# Minibinder design against a GreA/GreB C-terminal domain-containing protein

The target was a bacterial transcription elongation factor GreA/GreB C-terminal domain-containing protein.

Target sequence: MTTKQQLLQICNTHVENRIKDYKNEIELLKESLENNDKPNNEDDDSGNGKLMNDLEKNIGYLNEARKTQEYLKLVKTNLLSPNVALGSLVKTNSLQFFIAISLGKIELDGDTFYVISLQSPIGQLLMQKTVGDRFEFNGTKYTVTEVD

Starting minibinder: GEEEDEDEEETVTIDLADYFDDPGATLVATRSGRRVRFEIEAPAIQAPEAVEQFLSFLAQGLLVLDFARR

Predicted starting complex, target first:
């Protein structure tokens, strides 16, 4: 597997695990709501209100994770572009970026990659850059050394 | 910490999902004088990872913190 293929697999696995975790949390919250006959304490409706709020939040998180999973299907590892675009692996004089989703710092085979989306602040600056291009982000100057 | 210190505080809230995590994680950054305090709010299942990612992005200068533009 190429580095891009491995990074994309890591992205997919991460999102799949998030979906699984949110589903599990939703089920636990539903079970807690079903068992919310608590006449023995002073935790009345405030306890139920928190459970319902948490349930709604986790349903939202699940929905966003599913959208991210669908978006990852658009990422192609076998296409090469001299310009930074979705699916690009970008090396600079300092950091390495993989343009996909906002996943964050990833360690792979002793290398560090920052997996970011084109919608992120630095992703916007990286868009359409080519080897040799320079940009500044947060007062730091970068030079693009490789676009794969 | 007295109320006078709080009068000089500037606060910015950042959606961390724009940088490295799924939705639900936010950063609240507070500047008081020359010190900056960070607080991360994240779903419990994300919280340890969100802190690790935040520290990595902070160390590399990848976060946009604009206290004057809130």
């Amino acid at each position: 597997m190429t580095t891009k293929q491995q990074l994309l697999q890591i992205c997919n696995t991460h999102v799949e695990n998030r979906i699984k975790d949110y589903k599990n949390e939703i089920e636990l919250l539903k079970e807690s709501l079903e068992n919310n006959d608590k006449p023995n304490n002073e935790d009345d409706d405030s306890g139920n209100g928190k459970l319902m709020n948490d349930l709604e939040k986790n349903i939202g998180y699940l929905n966003e994770a599913r959208k991210t999973q669908e978006y990852l299907k658009l990422v192609k590892t076998n296409l090469l572009s001299p310009n930074v675009a979705l699916g690009s692996l970008v090396k600079t004089n300092s950091l390495q970026f993989f343009i996909a989703i906002s996943l964050g710092k990833i360690e792979l085979d002793g290398d560090t990659f920052y997996v970011i989306s084109l919608q992120s602040p630095i992703g916007q600056l990286l868009m359409q850059k080519t080897v040799g291009d320079r940009f500044e982000f947060n007062g730091t100057k970068y030079t693009v050394t490789e676009v794969d | 910490g007295e109320e006078e210190d709080e009068d000089e505080e500037e606060t910015v809230t950042i959606d961390l999902a724009d940088y490295f995590d799924d939705p639900g994680a936010t950063l609240v950054a507070t500047r008081s004088g020359r010190r900056v305090r960070f607080e991360i709010e994240a779903p419990a299942i994300q919280a340890p990872e969100a802190v690790e990612q935040f520290l990595s992005f902070l160390a590399q200068g990848l976060l946009v913190l604009d206290f004057a533009r809130r």

None of these binders was made or assayed, so all structures and effects on binding are predictions.

## The binder's helix and flanking loops

The first design combined F20A and I45H. Binder loop residue Phe20 had only grazed target Ser102, Leu103 and Gly104, while Ile45, in the binder's helix, had rested against target Asp21 and Tyr22. The calculation disfavored the pair, and the starting sequence remained the working design. The variant could not be placed reliably on the target. Removing the phenyl ring may have loosened the loop, or polar histidine may have packed less well than isoleucine.

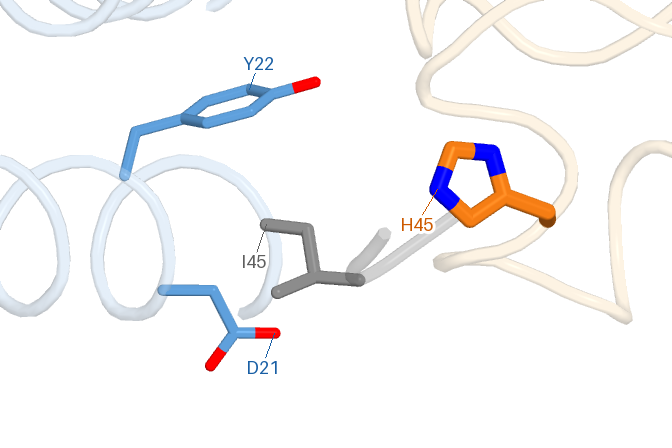
I45H overlaid on the earlier design's pose, with the old side chain in gray, the new one in orange, and target Asp21 and Tyr22 in blue. Dashes in these pictures mark polar contacts in a single prediction; the text follows the consensus of the predictions, so the two can differ.

Next came S56A and V64E. Ser56 in the binder's helix had touched target Lys105, and loop residue Val64 had lain against target Pro121 and Phe137. This combination was favored by the calculation and became the working design. Ala56 kept the lysine contact, while Glu64 retained only Phe137. Alanine's preference for helices may have helped, but the contacts did not explain the gain.

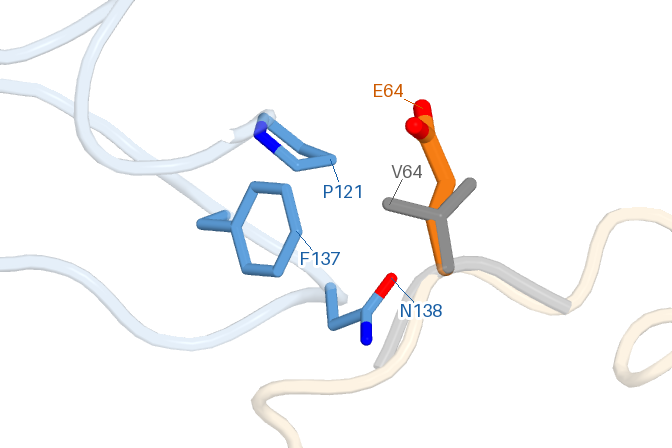
V64E beside target Pro121, Phe137 and Asn138.

F20V and L62F changed two binder loops. Phe20 had skimmed target Ser102 through Gly104, and Leu62 had nestled against target Leu95 and Tyr114. The design was strongly disfavored, with no dependable model of the complex. A rigid ring may have fitted poorly in leucine's hydrophobic site. Valine, like alanine before it, may also have been too small to support the loop at position 20.

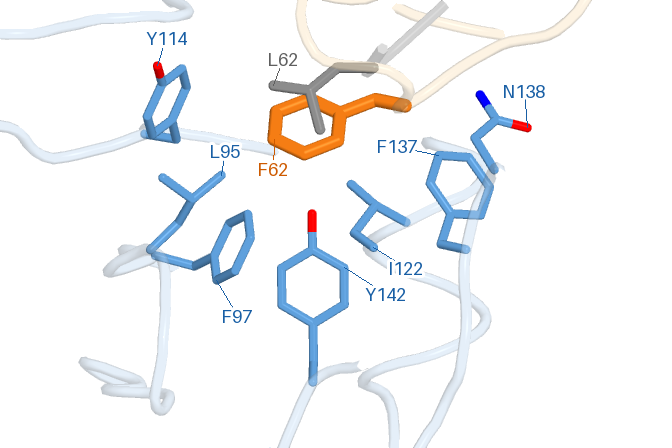
L62F among target Leu95, Phe97, Tyr114 and Phe137.

Y19R, Q53M and F57I were introduced together. Binder loop residue Tyr19 had leaned on target Pro121. In the helix, Gln53 had contacted target Gly104 and Lys105 and hydrogen-bonded to the lysine's backbone, while Phe57 had covered target Gly104 and Tyr114. The calculation disfavored this set by a wide margin and left its binding position unresolved. Losing two aromatic rings and a hydrogen-bonding amide at once was plausibly too disruptive.

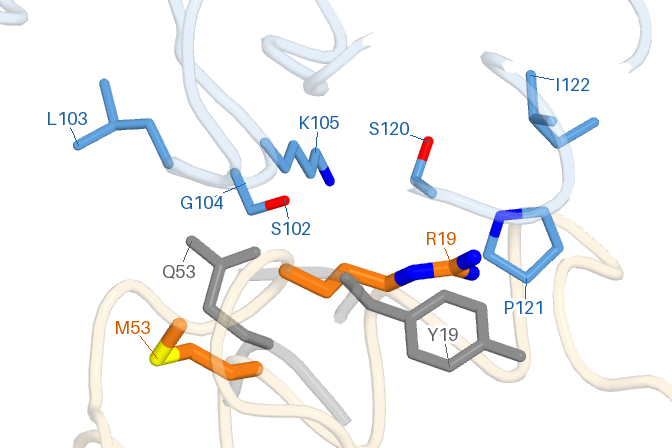
Y19R and Q53M on the earlier design's pose, near target Gly104, Lys105 and Pro121.

Another design paired the loop mutations P43W and L65T. Binder Pro43 had sat against target Tyr61, and Leu65 had only brushed target Asn138. It was heavily disfavored, and no trustworthy complex emerged. Proline may have been needed to shape the approach to the helix, although losing a hydrophobic leucine could also have unsettled the binder.

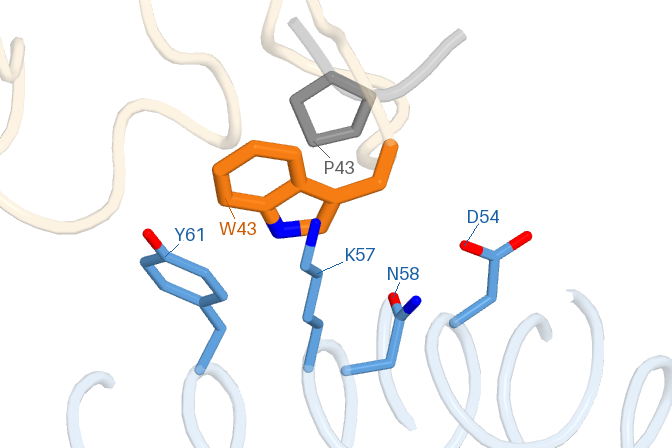
P43W with target Asp54, Lys57, Asn58 and Tyr61.

V51L and E64P followed. Val51 in the binder's helix had made no lasting target contact, whereas binder Glu64 had touched target Phe137. The calculation was essentially indifferent, so neither mutation was kept. Leu51 stayed out of the interface, and Pro64 made only glancing contact with target Phe137 and Asn138. This suggested that position 64 tolerated quite different side chains.

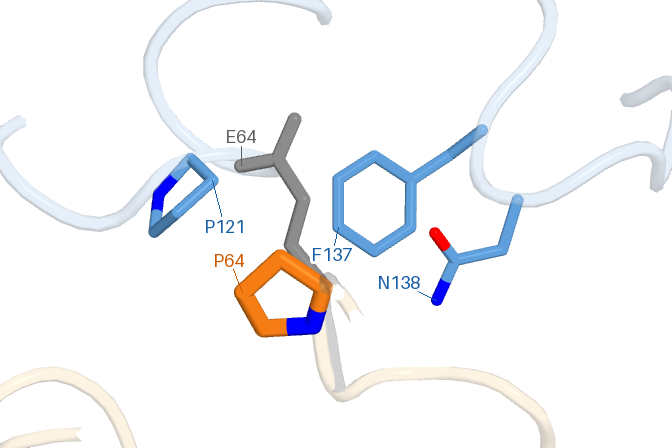
E64P near target Pro121, Phe137 and Asn138.

## Along target Ser102 to Lys105

Y19I and P23Y altered a single binder loop, in which Tyr19 had met target Pro121 and Pro23 had met target Tyr61. The pair was disfavored by the calculation. Ile19 hydrogen-bonded through its backbone to target Ser102 but gave up the proline contact. Tyr23 reached target His14 and hydrogen-bonded to the backbone of target Leu103.

Elsewhere, binder Asp22 gained hydrogen bonds to target Arg18 and Thr68. However, binder Gln46 lost its hydrogen bond to target Tyr22, and binder Glu49 lost its salt bridge to target Arg18. The new interactions apparently did not repay the losses.

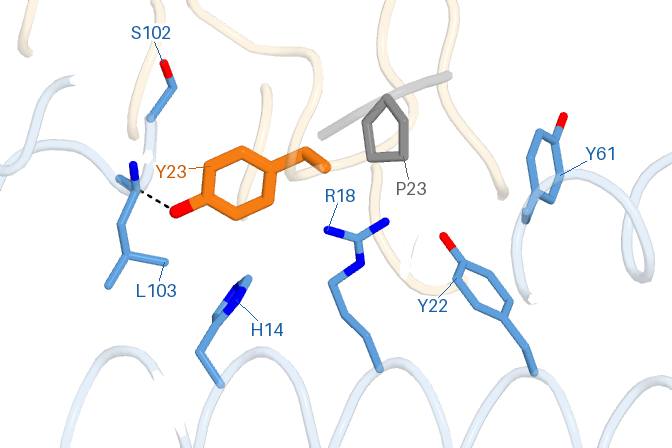
P23Y with target His14, Arg18, Tyr61 and Leu103.

Q53W and F57W placed tryptophans on successive turns of the binder's helix. Gln53 had hydrogen-bonded to the backbone of target Lys105, and Phe57 had lain over target Gly104 and Tyr114. The calculation strongly disfavored the result and found no convincing bound arrangement. Because glycine lets a helix approach closely, there was probably too little room here for two indole rings.

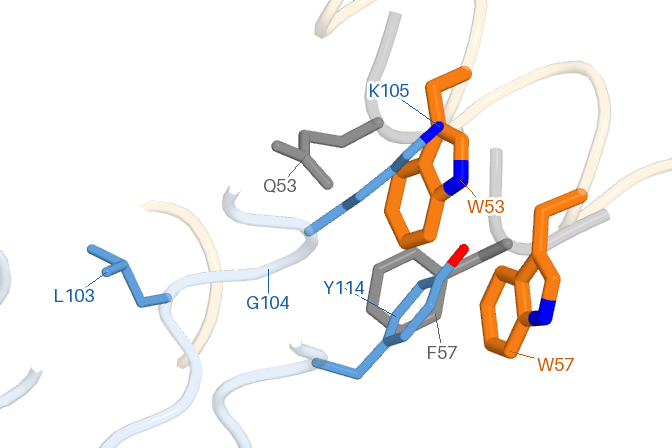
F57W and Q53W on the earlier design's pose, facing target Leu103, Gly104, Lys105 and Tyr114.

Q53M then returned with A56T. Both original helix residues had touched target Lys105, with Gln53 also bonding to its backbone. This design was disfavored. Met53 lay along target Ser102, Leu103 and Gly104 without that hydrogen bond, and Thr56 contacted target Lys105 and Tyr114. The binder loop's bonds to target Ser102 also rearranged. Likely costs were the missing amide and a beta-branched residue, which tends to suit helices poorly.

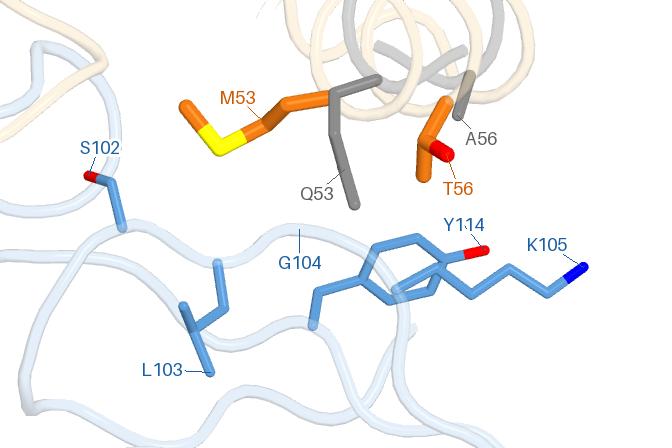
Q53M and A56T beside target Ser102 through Lys105 and Tyr114.

The loop mutations D21Y and L63M came next. Binder Asp21 had touched target His14 and used its backbone to hydrogen-bond with target Arg18 and Ser102. The backbone of binder Leu63 had bonded to target Asn138. The combination was sharply disfavored, and its placement was uncertain. Since methionine could in principle preserve a backbone bond, a bulky tyrosine in the closely fitted loop seemed the likelier cause, though it was never tried alone.

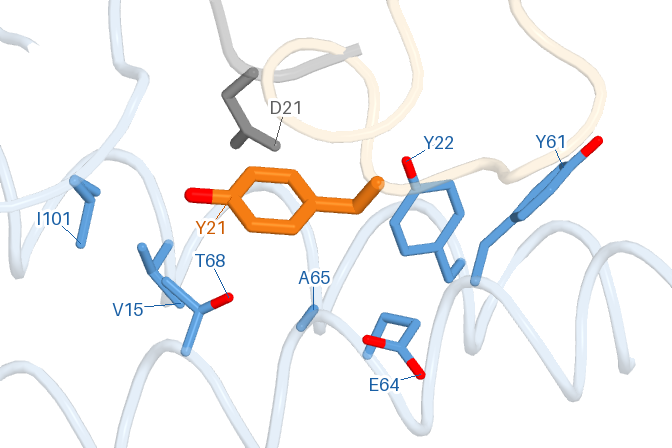
D21Y on the earlier design's pose, near target Tyr22, Tyr61, Thr68 and Ile101.

## Target His14 and Arg18, and the binder's strands

One design brought together G1S, E49Y and E64L. Gly1, at the binder's N terminus, had no persistent target contact. Helix residue Glu49 had formed a salt bridge with target Arg18, and binder Glu64 had rested on target Phe137. The calculation favored this set, and all three mutations entered the working design.

Tyr49 lay against target His14 and hydrogen-bonded to the backbone of target Leu103. Leu64 contacted target Pro121 as well as Phe137, while Ser1 stayed clear. Binder Asp22 took up a salt bridge with Arg18. Tyrosine's ring and hydroxyl plausibly linked the target's helix and strand, and leucine suited a nonpolar patch, but their contributions could not be separated.

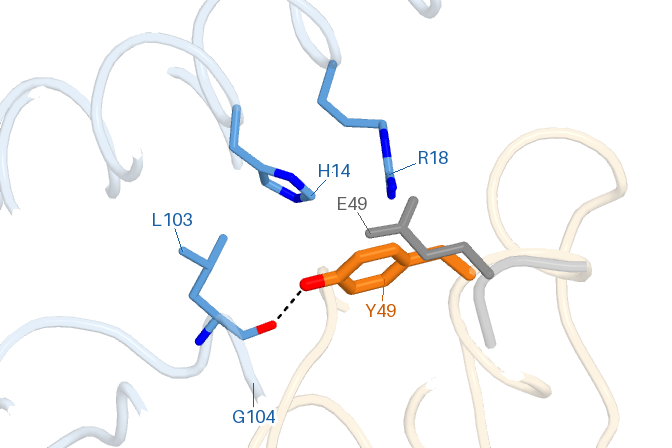
E49Y with target His14, Arg18, Leu103 and Gly104.

V28L and E41D changed two binder strands, where neither Val28 nor Glu41 had consistently touched the target. The design was strongly disfavored and gave no reliable complex. Interface contacts offered no explanation. Both replacements generally suit strands less well than the originals, so the binder's own fold may have suffered.

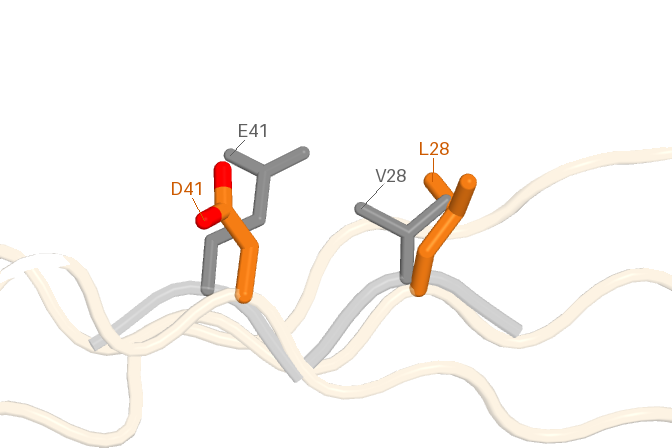
E41D and V28L on the earlier design's pose, with no target residue close enough to draw.

D22A was combined with F38Y. Binder loop residue Asp22 had lain against target Arg18 in a salt bridge, while strand residue Phe38 had no regular target partner. Favored by the calculation, this pair was carried forward. Ala22 only grazed Arg18, and Tyr38 remained outside the interface. Binder Asp21 regained its contact with target His14 and its backbone bond to Arg18, and binder Asp18 replaced Ala17 in bonding to target Ser102. Removing one of two adjacent acids may have let the loop settle, though an internal effect of Tyr38 was also possible.

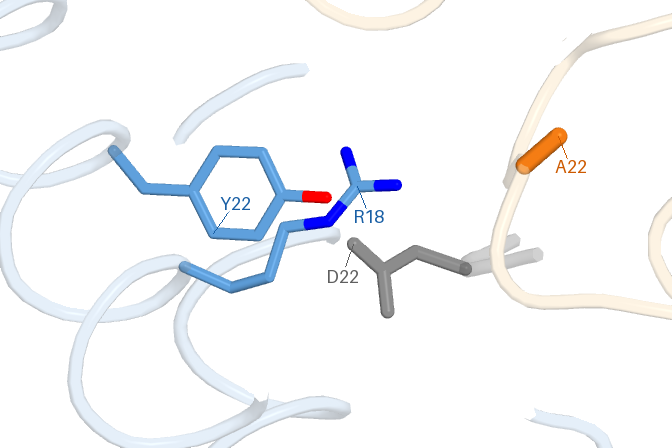
D22A beside target Arg18 and Tyr22.

## Around target Pro121 and Tyr114

Y19F, F57Y and L63Q were applied to that working design. Binder Tyr19 had contacted target Pro121, Phe57 had covered target Gly104 and Tyr114, and the Leu63 backbone had bonded to target Asn138. The calculation disfavored the trio. Phe19 kept Pro121 and added target Phe137, while Gln63 preserved the backbone bond. Tyr57 shifted from Gly104 to target Lys105, and binder Gln60 lost contact with target Leu95. The added hydroxyl at position 57 may have nudged the helix out of place.

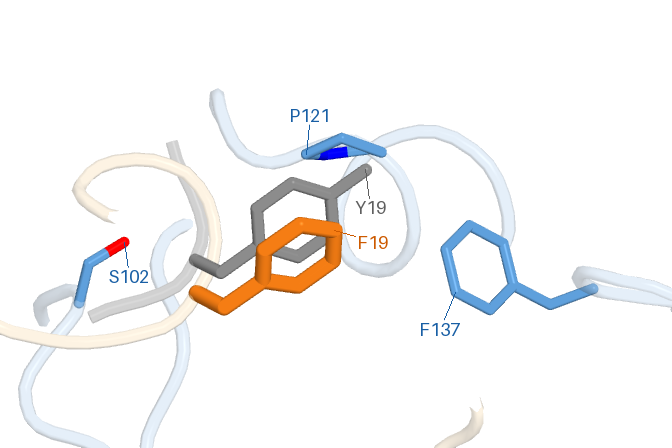
Y19F near target Ser102, Pro121 and Phe137.

Y19Q and F57L removed the binder rings that had rested on target Pro121 and on target Gly104 and Tyr114, respectively. This design was disfavored by a large margin. Gln19 scarcely reached target Ser102 and Pro121, and Leu57 retained only Tyr114. Binder Asp21 also lost its contact with target His14 and its backbone pairing with target Leu103. Flat aromatic faces probably covered these surfaces better than either replacement.

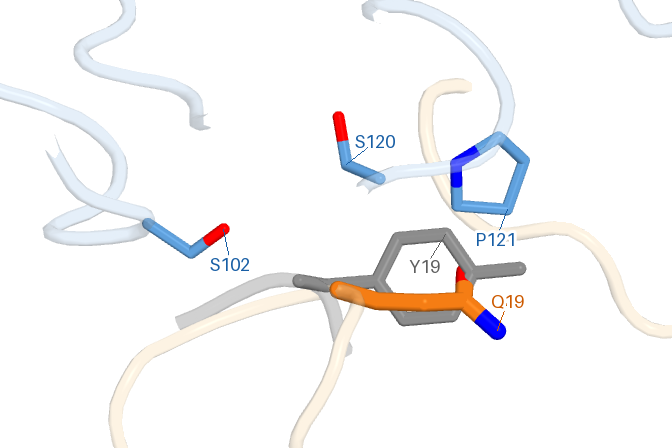
Y19Q with target Ser102, Ser120 and Pro121.

Y19I was tried again, now with the helix mutations I45L and A56I. Binder Tyr19 had touched target Pro121, Ile45 had met target Asp21 and Tyr22, and Ala56 had met target Lys105. The calculation heavily disfavored the set. Leu45 kept the same partners and Ile56 added target Tyr114, but Ile19 merely brushed target Ser102, and binder Leu64 also lost Pro121. Uncovering that proline was a plausible cause, perhaps compounded by beta branching at position 56.

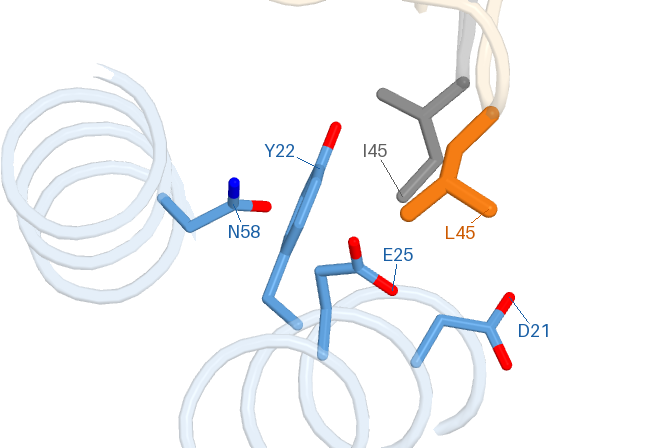
I45L among target Asp21, Tyr22, Glu25 and Asn58.

## The whole interface

The best design carried G1S, D22A, F38Y, E49Y, S56A and V64L, the last reached by way of glutamate. The calculation strongly favored it over the start, and its interface was predicted with confidence.

Final sequence: SEEEDEDEEETVTIDLADYFDAPGATLVATRSGRRVRYEIEAPAIQAPYAVEQFLAFLAQGLLLLDFARR

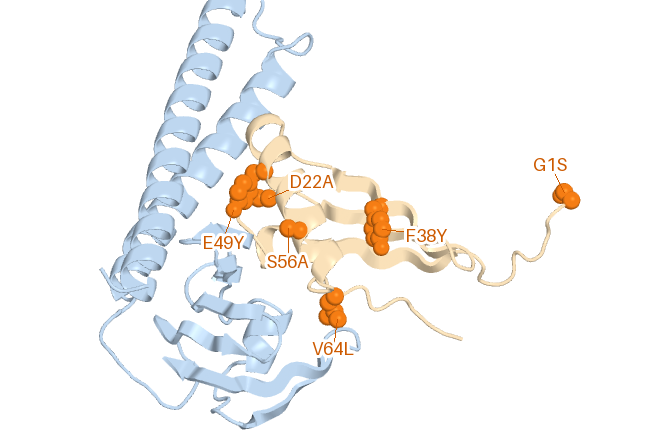
The final complex, with the target in pale blue, the binder in pale orange and side chains that differ from the start as orange spheres.

The predictions favored a binder helix fitted closely along target Leu103 to Lys105. It offered tyrosine at 49 and glutamine at 53 for hydrogen bonds to the target's backbone, a small alanine at 56, and phenylalanine at 57 over target Gly104 and Tyr114. Near its start, hydrophobic Ile45 and polar Gln46 engaged target Tyr22, and the preceding Pro43 met target Tyr61.

In the binder's loops, the preferred pattern was aromatic Tyr19 on target Pro121, compact, acidic Asp21 beside target His14 and Arg18, and aliphatic Leu62 against target Leu95, Phe97 and Tyr114. Backbone hydrogen bonds tied these loops to target Ser102 and Asn138. Position 64 was more permissive, with leucine covering target Pro121 and Phe137.

The calculation disfavored designs that replaced binder Tyr19, Phe20, Ile45, Gln53 or Phe57, put beta branching at 56, or introduced aromatic rings at 21, 43 or 62. Even conservative changes in the binder's strands could be costly. Because every design combined mutations, each of these preferences remained an inference about predicted binding.